# Replacements in an antibody Fv against molybdopterin adenylyltransferase

The target is molybdopterin adenylyltransferase from Actinomycetes: MSYDLTGTGARIIVVNDRVISGERSDKAGPAARARIEEAGLSPVDLAVVAEDAGQVRTALAAALETPARLVLVLGGTGFNRRDRVPEEVRAVIEVELPGIAEQIRAHGLENTPLSSLSREVVGVTSRDAHGALVVASPGSRGGASDTLDVVVPLLPHVLAQLDEE

The starting Fv, numbered sequentially along each chain, is: VH: EVQLVESGGGLVQPGGSLRLSCAASGFTRSNKKMNWVRQAPGKGLEWVSYISGNGSIIYYADSVKGRFTISRDNAKNSLYLQMNSLRAEDTAVYYCAREDYTEDDSEIWDHWGQGTLVTVSS VL: DIQLTQSPSSLSASVGDRVTITCQASQDIYSDLNWYQQKPGKAPKLLIYDATSLQTGVPSRFSGSGSGTDFTFTISSLQPEDIATYYCQQNLITSGYTFGGGTKVEIK

In silico complex, binder last:
Amino acid sequence: MSYDLTGTGARIIVVNDRVISGERSDKAGPAARARIEEAGLSPVDLAVVAEDAGQVRTALAAALETPARLVLVLGGTGFNRRDRVPEEVRAVIEVELPGIAEQIRAHGLENTPLSSLSREVVGVTSRDAHGALVVASPGSRGGASDTLDVVVPLLPHVLAQLDEE
Amino acid sequence: EVQLVESGGGLVQPGGSLRLSCAASGFTRSNKKMNWVRQAPGKGLEWVSYISGNGSIIYYADSVKGRFTISRDNAKNSLYLQMNSLRAEDTAVYYCAREDYTEDDSEIWDHWGQGTLVTVSS
Amino acid sequence: DIQLTQSPSSLSASVGDRVTITCQASQDIYSDLNWYQQKPGKAPKLLIYDATSLQTGVPSRFSGSGSGTDFTFTISSLQPEDIATYYCQQNLITSGYTFGGGTKVEIK
């Protein structure tokens, strides 16, 4: 039995001060949305917020009020003062899946040694069919692509397990 | 220096099969996303197939779905295109191309092979 | 699939002329459009990425502009070595990368 992703919703939260200020266009968000839609998920909604713990928290709360089963947070995974995404994601997950985060870093290492500096976090918000997979990912287009190379193939298995009752 | 070299082209009858290879060299880490692109004589570029770096995501152009299979062997830095049930309209030069990202986070196809000719003719 | 309509299909111009080629996408592709040059018997060569950015080593007479659905490629002063076919390519939708039909540029 395979889990069908058709009609499964997703939410993307882009965390990037330079996109908010207009200094830089968002390369990662539209590409990530396209990749998630190509995998069969719909609707896929995109929000952009500043590198600010409060804005990240508010965007996560808004995403988790929807039926979305995948919440992808792009950016804020370094270790400077403004990189708070891992902490905010941990605050909303019930069960952390560190093996997936390790796969994402390992896959990223195939493209850059800097993948070791990223603090990806992956987990589920509850242990039932209301649960969503929440993923803290590097914010670059390449980093988001590496994340989705790992996450998209695993998502049917994650949701099947959550829906098992 | 990154180099891509295609091989395996040749003359084949309609209904036949060929396996193309693309050997990559000149880099220490590469599970880069890869594509096959073809160009019929006197015609434009046509995308054929895509494979993600770890091989988990694969796409095909509608014109080749069910007949062509893309695969990769990252231990050998090699990309393959198995072409079955070949037709006259598959006659083309086949290129492999590597995706990469610029420092400003733009996706580019920065390296292309020189191509291998496939001719499908009775 | 995203269709890319490239115009014109061919053109002839004199050395020193300004040459303009257009590419129109069937839907919004933001700035995810690249321009390639292909000389006979050779692989395509990337000239412009992200609609407007010049690839390393490419002469400054080449430029790109536009976003969304309407894109323009310009050679400010055509040189004899610019005889080639030029292609636009969208790279937003991975499940169906597409190229424009090409524009053959000749010297007259």
């Amino acid at each position: 039995m395979s889990y069908d992703l058709t009609g499964t919703g997703a939410r993307i939260i882009v965390v990037n001060d330079r996109v908010i200020s207009g200094e830089r266009s968002d390369k990662a968000g539209p590409a990530a949305r396209a990749r998630i839609e190509e995998a069969g998920l719909s609707p896929v909604d995109l929000a952009v917020v500043a590198e600010d713990a409060g804005q990240v928290r508010t965007a996560l709360a808004a995403a988790l009020e929807t039926p979305a089963r995948l919440v992808l947070v792009l950016g804020g995974t370094g270790f400077n003062r403004r990189d708070r995404v891992p902490e905010e994601v941990r605050a909303v997950i019930e069960v952390e899946l560190p093996g997936i985060a390790e796969q994402i870093r390992a896959h990223g290492l195939e493209n850059t040694p800097l993948s070791s500096l990223s603090r990806e976090v992956v987990g589920v918000t509850s242990r039932d069919a209301h649960g969503a997979l929440v993923v803290a990912s590097p914010g670059s287009r390449g980093g988001a692509s590496d994340t989705l190379d790992v996450v998209v193939p695993l998502l049917p298995h994650v949701l099947a397990q959550l829906d098992e009752e | 220096e990154v180099q891509l070299v295609e091989s395996g082209g040749g003359l084949v009858q309609p209904g036949g099969s060929l396996r193309l290879s693309c050997a990559a060299s000149g880099f220490t880490r590469s599970n880069k996303k890869m594509n096959w692109v073809r160009q019929a004589p006197g015609k434009g570029l046509e995308w054929v197939s895509y494979i993600s770096g770890n091989g988990s995501i694969i796409y095909y152009a509608d014109s080749v779905k069910g007949r062509f299979t893309i695969s990769r062997d990252n231990a050998k830095n090699s990309l393959y295109l198995q072409m079955n049930s070949l037709r006259a309209e598959d006659t083309a030069v086949y290129y492999c191309a590597r995706e990469d990202y610029t420092e400003d986070d733009s996706e580019i196809w920065d390296h292309w092979g020189q191509g291998t000719l496939v001719t499908v003719s009775s | 699939d995203i269709q890319l309509t490239q115009s014109p299909s061919s053109l002839s111009a004199s050395v020193g002329d300004r040459v303009t080629i257009t590419c129109q996408a069937s839907q919004d592709i933001y700035s995810d459009l690249n321009w390639y040059q292909q000389k006979p018997g050779k692989a395509p060569k990337l000239l412009i990425y992200d609609a407007t950015s010049l690839q390393t080593g490419v002469p400054s007479r080449f430029s790109g502009s536009g976003s969304g659905t309407d894109f323009t490629f310009t050679i400010s002063s055509l040189q004899p070595e610019d005889i080639a076919t030029y292609y636009c390519q969208q790279n937003l939708i991975t499940s169906g990368y597409t190229f424009g039909g090409g524009t053959k540029v000749e010297i007259k």

All structures and outcomes here are computed predictions, untested by experiment.

## Trial 1: heavy-chain N to D at position 54

Heavy-chain N54, in CDR-H2, rests against target H107. With D in its place, predicted binding appears enhanced, and this variant becomes the running best.

D54 hydrogen-bonds to target H107 and packs against target E110, while heavy-chain S30 picks up the backbone of target N111. Heavy-chain K33 loses its salt bridge to target D149. A carboxylate is a good partner for a histidine NH, which probably explains the gain.

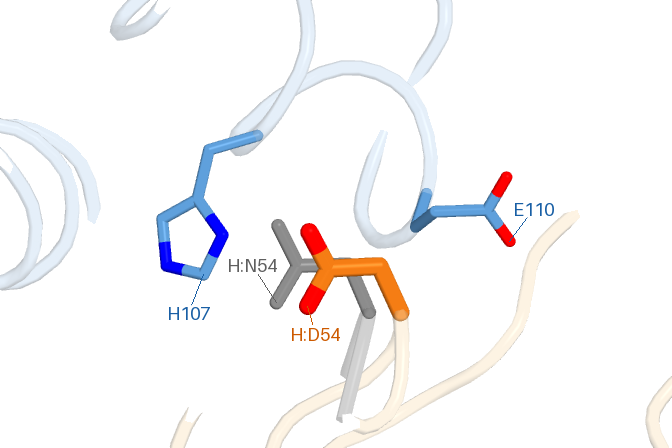
Heavy-chain N to D at position 54 beside target H107 and E110, with the old binder laid onto the new pose, the old side chain gray, the new orange and target residues blue. Here and below, any dashes link polar atoms that lie close in one sampled model; only those that persist from model to model count as bonds in the text.

## Trial 2: heavy-chain G to K at position 53

Heavy-chain G53, also in CDR-H2, only grazes target E110 and N111. The lysine variant is predicted to bind far less strongly than the running best.

K53 hydrogen-bonds to target N111 and the H107 backbone and forms a salt bridge with target D146. But heavy-chain K33 loses its own bridge to D146, and heavy-chain S30 and D54 give up contacts. The lysine may be displacing interactions more than adding to them.

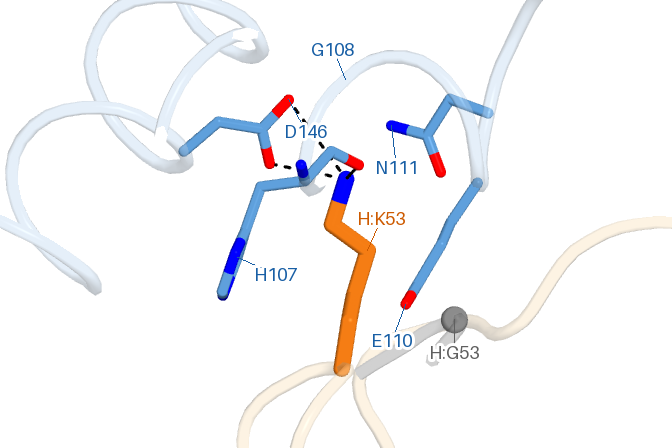
Heavy-chain G to K at position 53, with target H107, E110, N111 and D146.

## Trial 3: heavy-chain S to G at position 56; light-chain I to L at position 93

Heavy-chain S56, in CDR-H2, hydrogen-bonds to target H107, and light-chain I93, in CDR-L3, brushes target A34 and E38. If you make both replacements, predicted binding goes down sharply.

The variant has no reliable pose. Glycine removes a hydroxyl and may loosen its loop, but its effect cannot be separated from the leucine's.

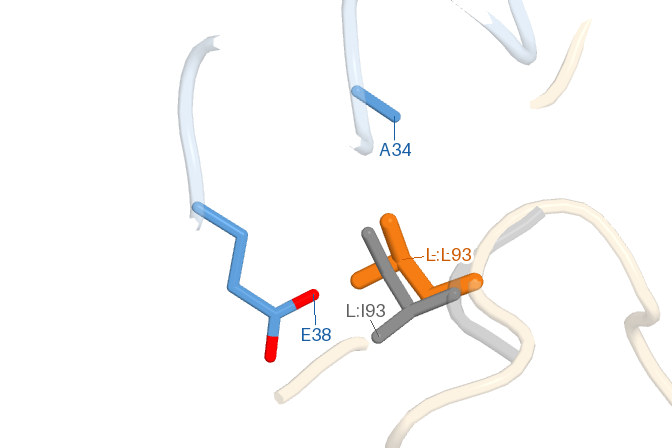
Light-chain I to L at position 93, with target A34 and E38.

## Trial 4: heavy-chain S to T at position 30, D to N at 54, Y to F at 59 and E to K at 103

On the heavy chain, S30 hydrogen-bonds to the target N111 backbone, D54 to target H107, and the E103 backbone to target R24, while Y59 skims target R35. In the prediction, this variant looks like a worse binder than the running best.

T30 merely grazes target E110, N54 only packs against target H107, and F59 and K103 make no lasting contact. Undoing trial 1 plausibly contributes, though any of these replacements could share the cost.

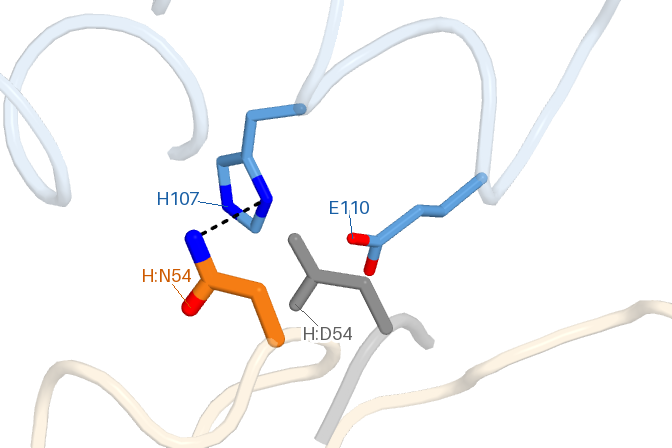
Heavy-chain D to N at position 54, with target H107 and E110.

## Trial 5: heavy-chain K to R at position 33

Heavy-chain K33, in CDR-H1, hydrogen-bonds to target S145 and pairs with target D146. Arginine here is expected to weaken the complex greatly.

No dependable pose emerges. The charge is conserved, so perhaps the broader guanidinium fits poorly among its present neighbors.

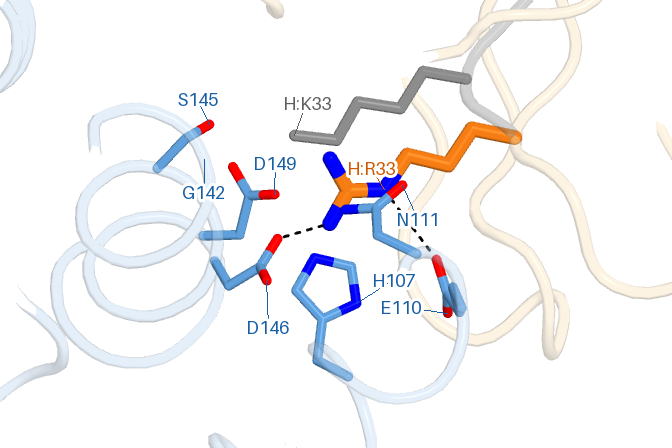
Heavy-chain K to R at position 33, with target S145, D146 and D149 among the residues drawn.

## Trial 6: heavy-chain K to R at position 33 and G to K at 53

Heavy-chain K33 again starts on target S145 and D146, with heavy-chain G53 just reaching target E110 and N111. In the presence of both replacements, predicted binding appears greatly diminished.

R33 forms salt bridges with target D146 and D149, and K53 engages target H107, N111 and D146. Heavy-chain S30 loses target N111, and D54 no longer packs on target E110. The new contacts look favorable and do not explain so large a drop.

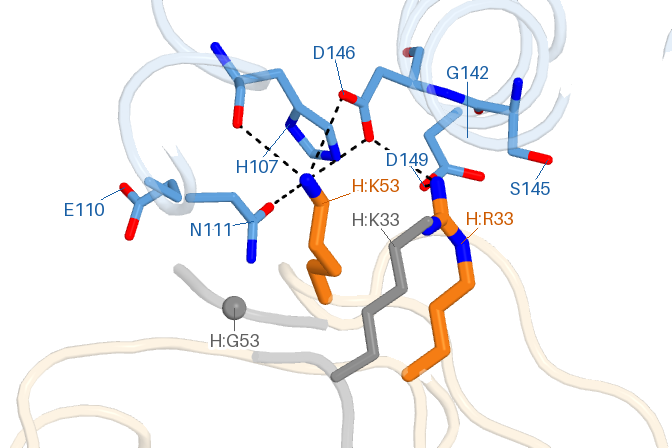
Heavy-chain K to R at position 33 and G to K at 53, with target H107, N111, S145, D146 and D149.

## Trial 7: heavy-chain N to R at position 31; light-chain I to Y at position 93

Heavy-chain N31, in CDR-H1, hydrogen-bonds to target E110 through backbone and side chain, while light-chain I93 hardly reaches target A34 and E38. The variant is predicted to bind less strongly than the running best.

R31 makes a salt bridge with target E110, and Y93 packs against target A34 and E38. However, heavy-chain K33 loses target D146 and heavy-chain N74 loses E110. Those losses may outweigh the gains.

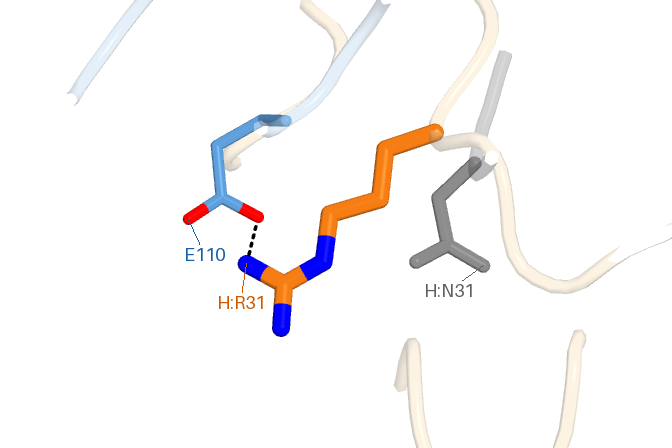
Heavy-chain N to R at position 31, with target E110.

## Trial 8: heavy-chain D to S at position 54

Heavy-chain D54 hydrogen-bonds to target H107 and lies against target E110. If you put serine here, predicted binding goes down.

S54 hydrogen-bonds to target E110 instead, and heavy-chain S30 and N31 lose hydrogen bonds to target N111 and E110 respectively. Like asparagine, serine apparently cannot stand in for the carboxylate beside H107.

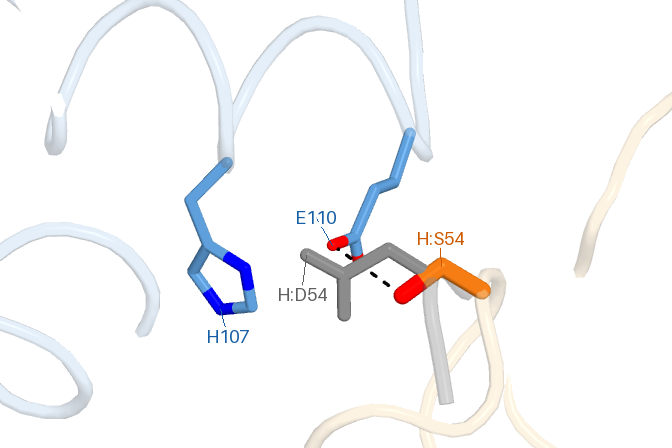
Heavy-chain D to S at position 54, with target H107 and E110.

## Trial 9: heavy-chain K to R at position 32 and D to R at 54

Heavy-chain K32, in CDR-H1, grazes target N111, and heavy-chain D54 holds target H107. The modelled variant looks like a far worse binder than the running best.

R32 hydrogen-bonds to the target N111 backbone. R54 contacts target E110 without forming a salt bridge and leaves H107, while heavy-chain N31 and N74 lose hydrogen bonds to E110. Losing the aspartate is a likely contributor, though R32 may also matter.

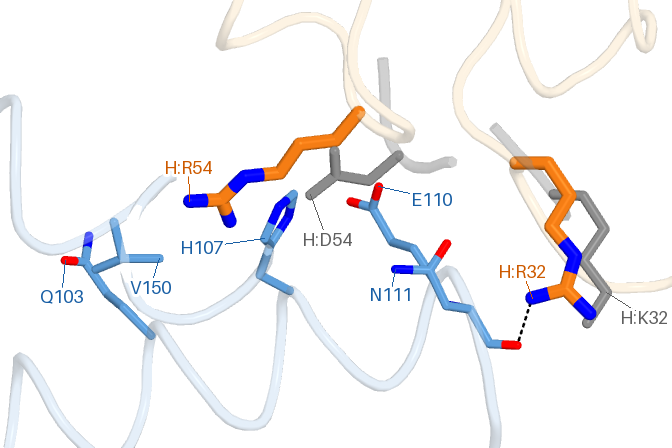
Heavy-chain K to R at position 32 and D to R at 54, with target H107, E110 and N111.

## Trial 10: heavy-chain D to R at position 105

Heavy-chain D105, in CDR-H3, nestles against target K27, S140 and R141 and hydrogen-bonds to the R141 backbone. Arginine is expected to weaken the complex severely.

The variant finds no convincing pose. A long cation between a lysine and an arginine probably brings both repulsion and crowding.

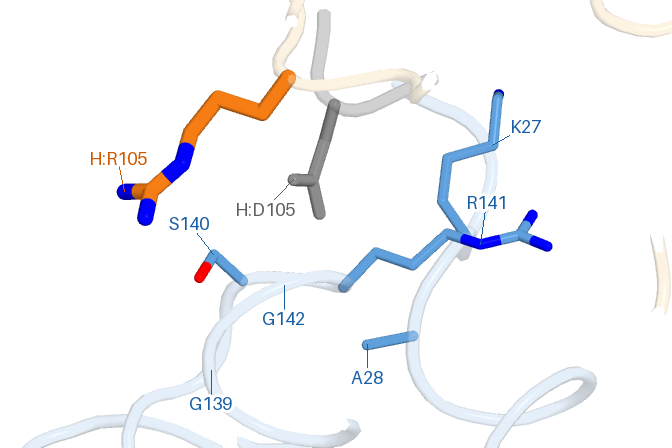
Heavy-chain D to R at position 105, laid onto the earlier design's pose, with target K27, S140 and R141.

## Trial 11: heavy-chain Y to H at position 101

Heavy-chain Y101, in CDR-H3, lies across target R141 and G142. With histidine there, predicted binding appears much diminished.

The pose becomes uncertain. A smaller, more polar ring presumably covers this flat patch less well.

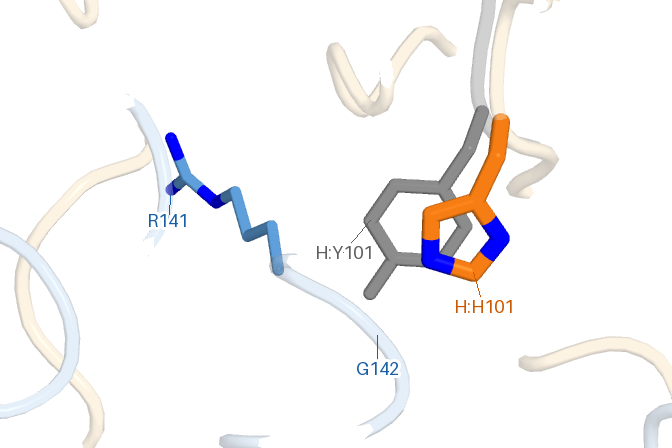
Heavy-chain Y to H at position 101, laid onto the earlier design's pose, with target R141 and G142.

## Trial 12: light-chain N to E at position 91

Light-chain N91, in CDR-L3, hydrogen-bonds to target R141 through its own backbone. The glutamate variant is predicted to bind far less strongly than the running best.

No reliable pose is found. Light-chain D32 and heavy-chain E107 already pair with R141, so another carboxylate may overload the site with negative charge.

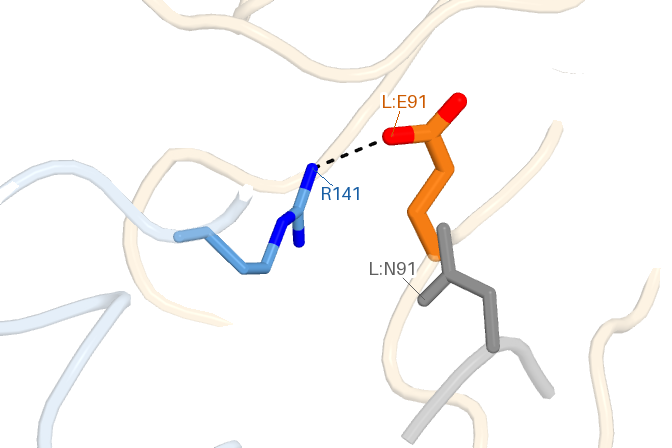
Light-chain N to E at position 91, with target R141.

## Trial 13: heavy-chain Y to F at position 101 and D to E at 104; light-chain L to I at position 92 and I to K at 93

Heavy-chain Y101 covers target R141 and G142, and D104 skims target R24 and K27. Light-chain L92 packs against target P30 and A34, while I93 brushes target A34 and E38. If you make all these replacements, predicted binding goes down.

F101, E104 and I92 keep their predecessors' contacts, and K93 packs against target E38 without a salt bridge. Nothing in these contacts accounts for the decline.

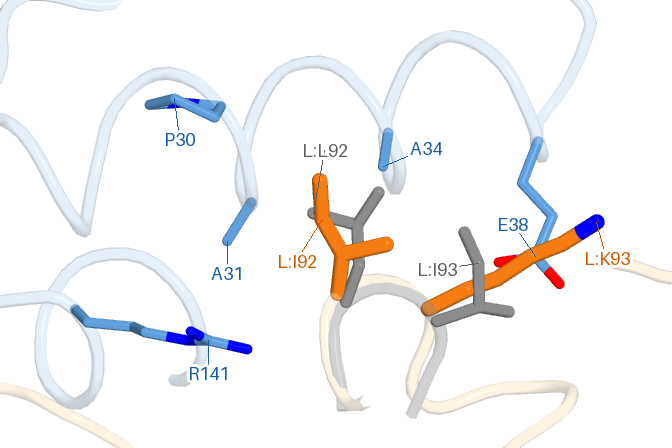
Light-chain L to I at position 92 and I to K at 93, with target P30, A34 and E38.

## Trial 14: heavy-chain G to K at position 53 and E to L at 107; light-chain N to L at position 91 and I to Y at 93

Heavy-chain G53 and light-chain I93 make only glancing contacts. Heavy-chain E107, in CDR-H3, forms a salt bridge with target R141, which the light-chain N91 backbone also holds. This variant looks like a better binder in the prediction and becomes the running best.

The pose shifts. K53 engages target H107, E110, N111 and D146, and Y93 packs against target A34 and E38. L107 lies against target R141, and L91 keeps the backbone hydrogen bond. K53 and Y93 both appeared in poorer variants, so the leucines may permit a pose that accommodates them, but no replacement can be credited alone.

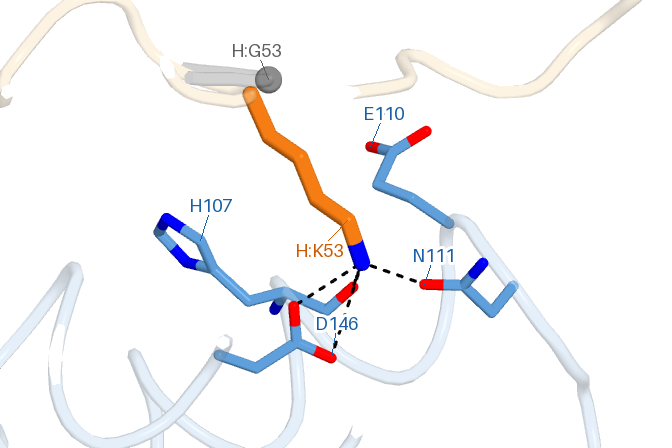
Heavy-chain G to K at position 53, with the old binder laid onto the new pose and target H107, E110, N111 and D146.

## Trial 15: heavy-chain S to L at position 30, S to D at 52 and S to A at 56; light-chain L to I at position 92

Heavy-chain S30 and S56 now hydrogen-bond to the backbones of target E110 and D149 respectively, and S52 grazes D149. Light-chain L92 covers target P30, A31 and A34. Together, the replacements are expected to weaken the complex.

L30 has no persistent contact, A56 only skims target D149 and P153, and I92 loses target A34. D52 presses a negative charge against target D149. Repulsion and lost contacts probably share the blame.

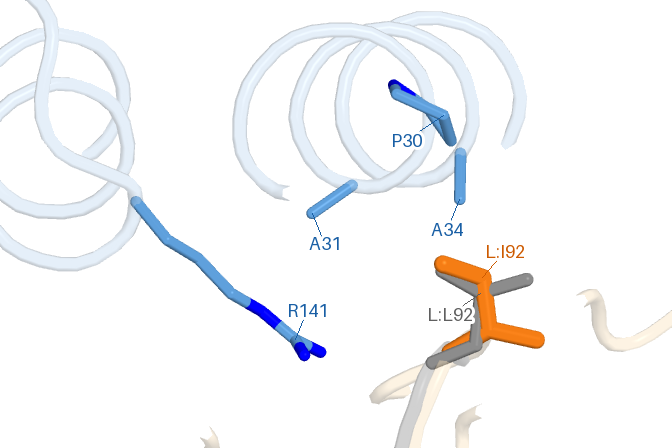
Light-chain L to I at position 92, with target P30, A31 and A34.

## Trial 16: heavy-chain K to R at position 33 and S to V at 56

Heavy-chain K33 bonds to target S145 and D149, close to the like charge of target R35, and heavy-chain S56 holds the D149 backbone. With both replacements, predicted binding appears enhanced, giving a new running best.

R33 bridges target D146 and D149, though it remains near R35. V56 packs against target P153, and heavy-chain Y101 gains a hydrogen bond to target S145. R33 made the same salt bridges in trial 6 and fared badly, so the gain likely depends on the valine, the replacements from trial 14, or both.

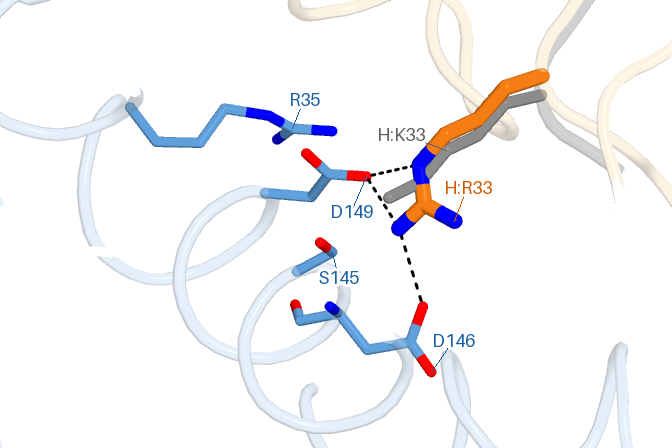
Heavy-chain K to R at position 33, with target R35, S145, D146 and D149.

## Trial 17: heavy-chain K to G at position 53; light-chain L to T at position 91

Heavy-chain K53 contacts target H107, E110, N111 and D146, and the light-chain L91 backbone holds target R141. The variant is predicted to bind less strongly than the running best.

G53 makes no sustained contact, T91 keeps the backbone hydrogen bond, and heavy-chain D104 and S106 lose target K27. The lysine may be useful in this setting, though the threonine could also be responsible.

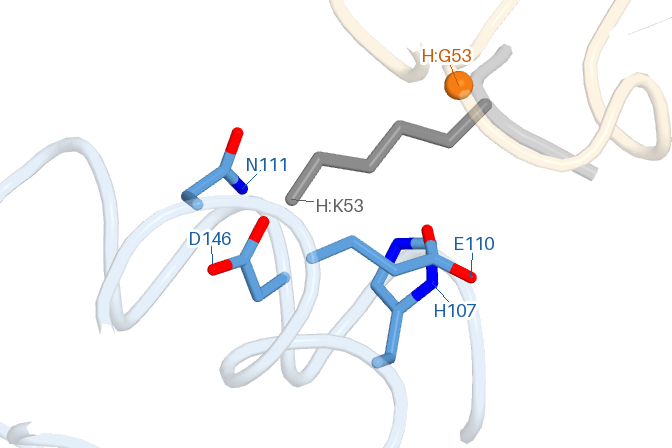
Heavy-chain K to G at position 53, with target H107, E110, N111 and D146.

## The overall best design

The design from trial 16 is the best, with a confidently modelled interface and far better predicted binding than the start. It carries heavy-chain R33, K53, D54, V56 and L107, and light-chain L91 and Y93: VH: EVQLVESGGGLVQPGGSLRLSCAASGFTRSNKRMNWVRQAPGKGLEWVSYISKDGVIIYYADSVKGRFTISRDNAKNSLYLQMNSLRAEDTAVYYCAREDYTEDDSLIWDHWGQGTLVTVSS VL: DIQLTQSPSSLSASVGDRVTITCQASQDIYSDLNWYQQKPGKAPKLLIYDATSLQTGVPSRFSGSGSGTDFTFTISSLQPEDIATYYCQQLLYTSGYTFGGGTKVEIK

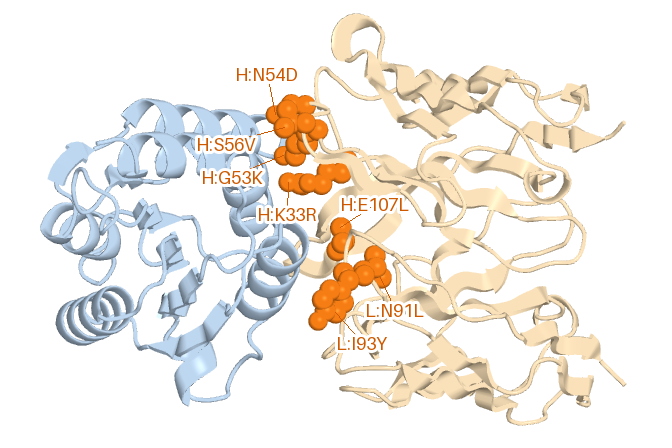
The whole final complex, with the target pale blue, the binder pale orange and side chains that differ from the start as orange spheres.

## What this target wants from a binder

Around target K27 and R141, the predictions favor acidic side chains alongside nonpolar cover. Light-chain D50 pairs with K27 and light-chain D32 with R141, heavy-chain D105 holds the R141 backbone, and heavy-chain Y101 and L107 pack against R141. Arginine at heavy-chain 105, histidine at heavy-chain 101 and glutamate at light-chain 91 are each strongly disfavored.

Near target H107 and E110, the predictions favor aspartate at heavy-chain 54, and the best design keeps small polar residues at heavy-chain 30 and 31. Target D146 and D149 accept heavy-chain R33 and K53, but only with supporting replacements, since either alone or just the pair fares far worse. An acid at heavy-chain 52, against D149, looks best avoided.

At the edges, the favored design packs heavy-chain V56 and I57 against target P153, and light-chain L92 and Y93 along the target helix from P30 to E38. Throughout, the predictions reward combinations that fit together, and an extra salt bridge alone is no guarantee of a gain.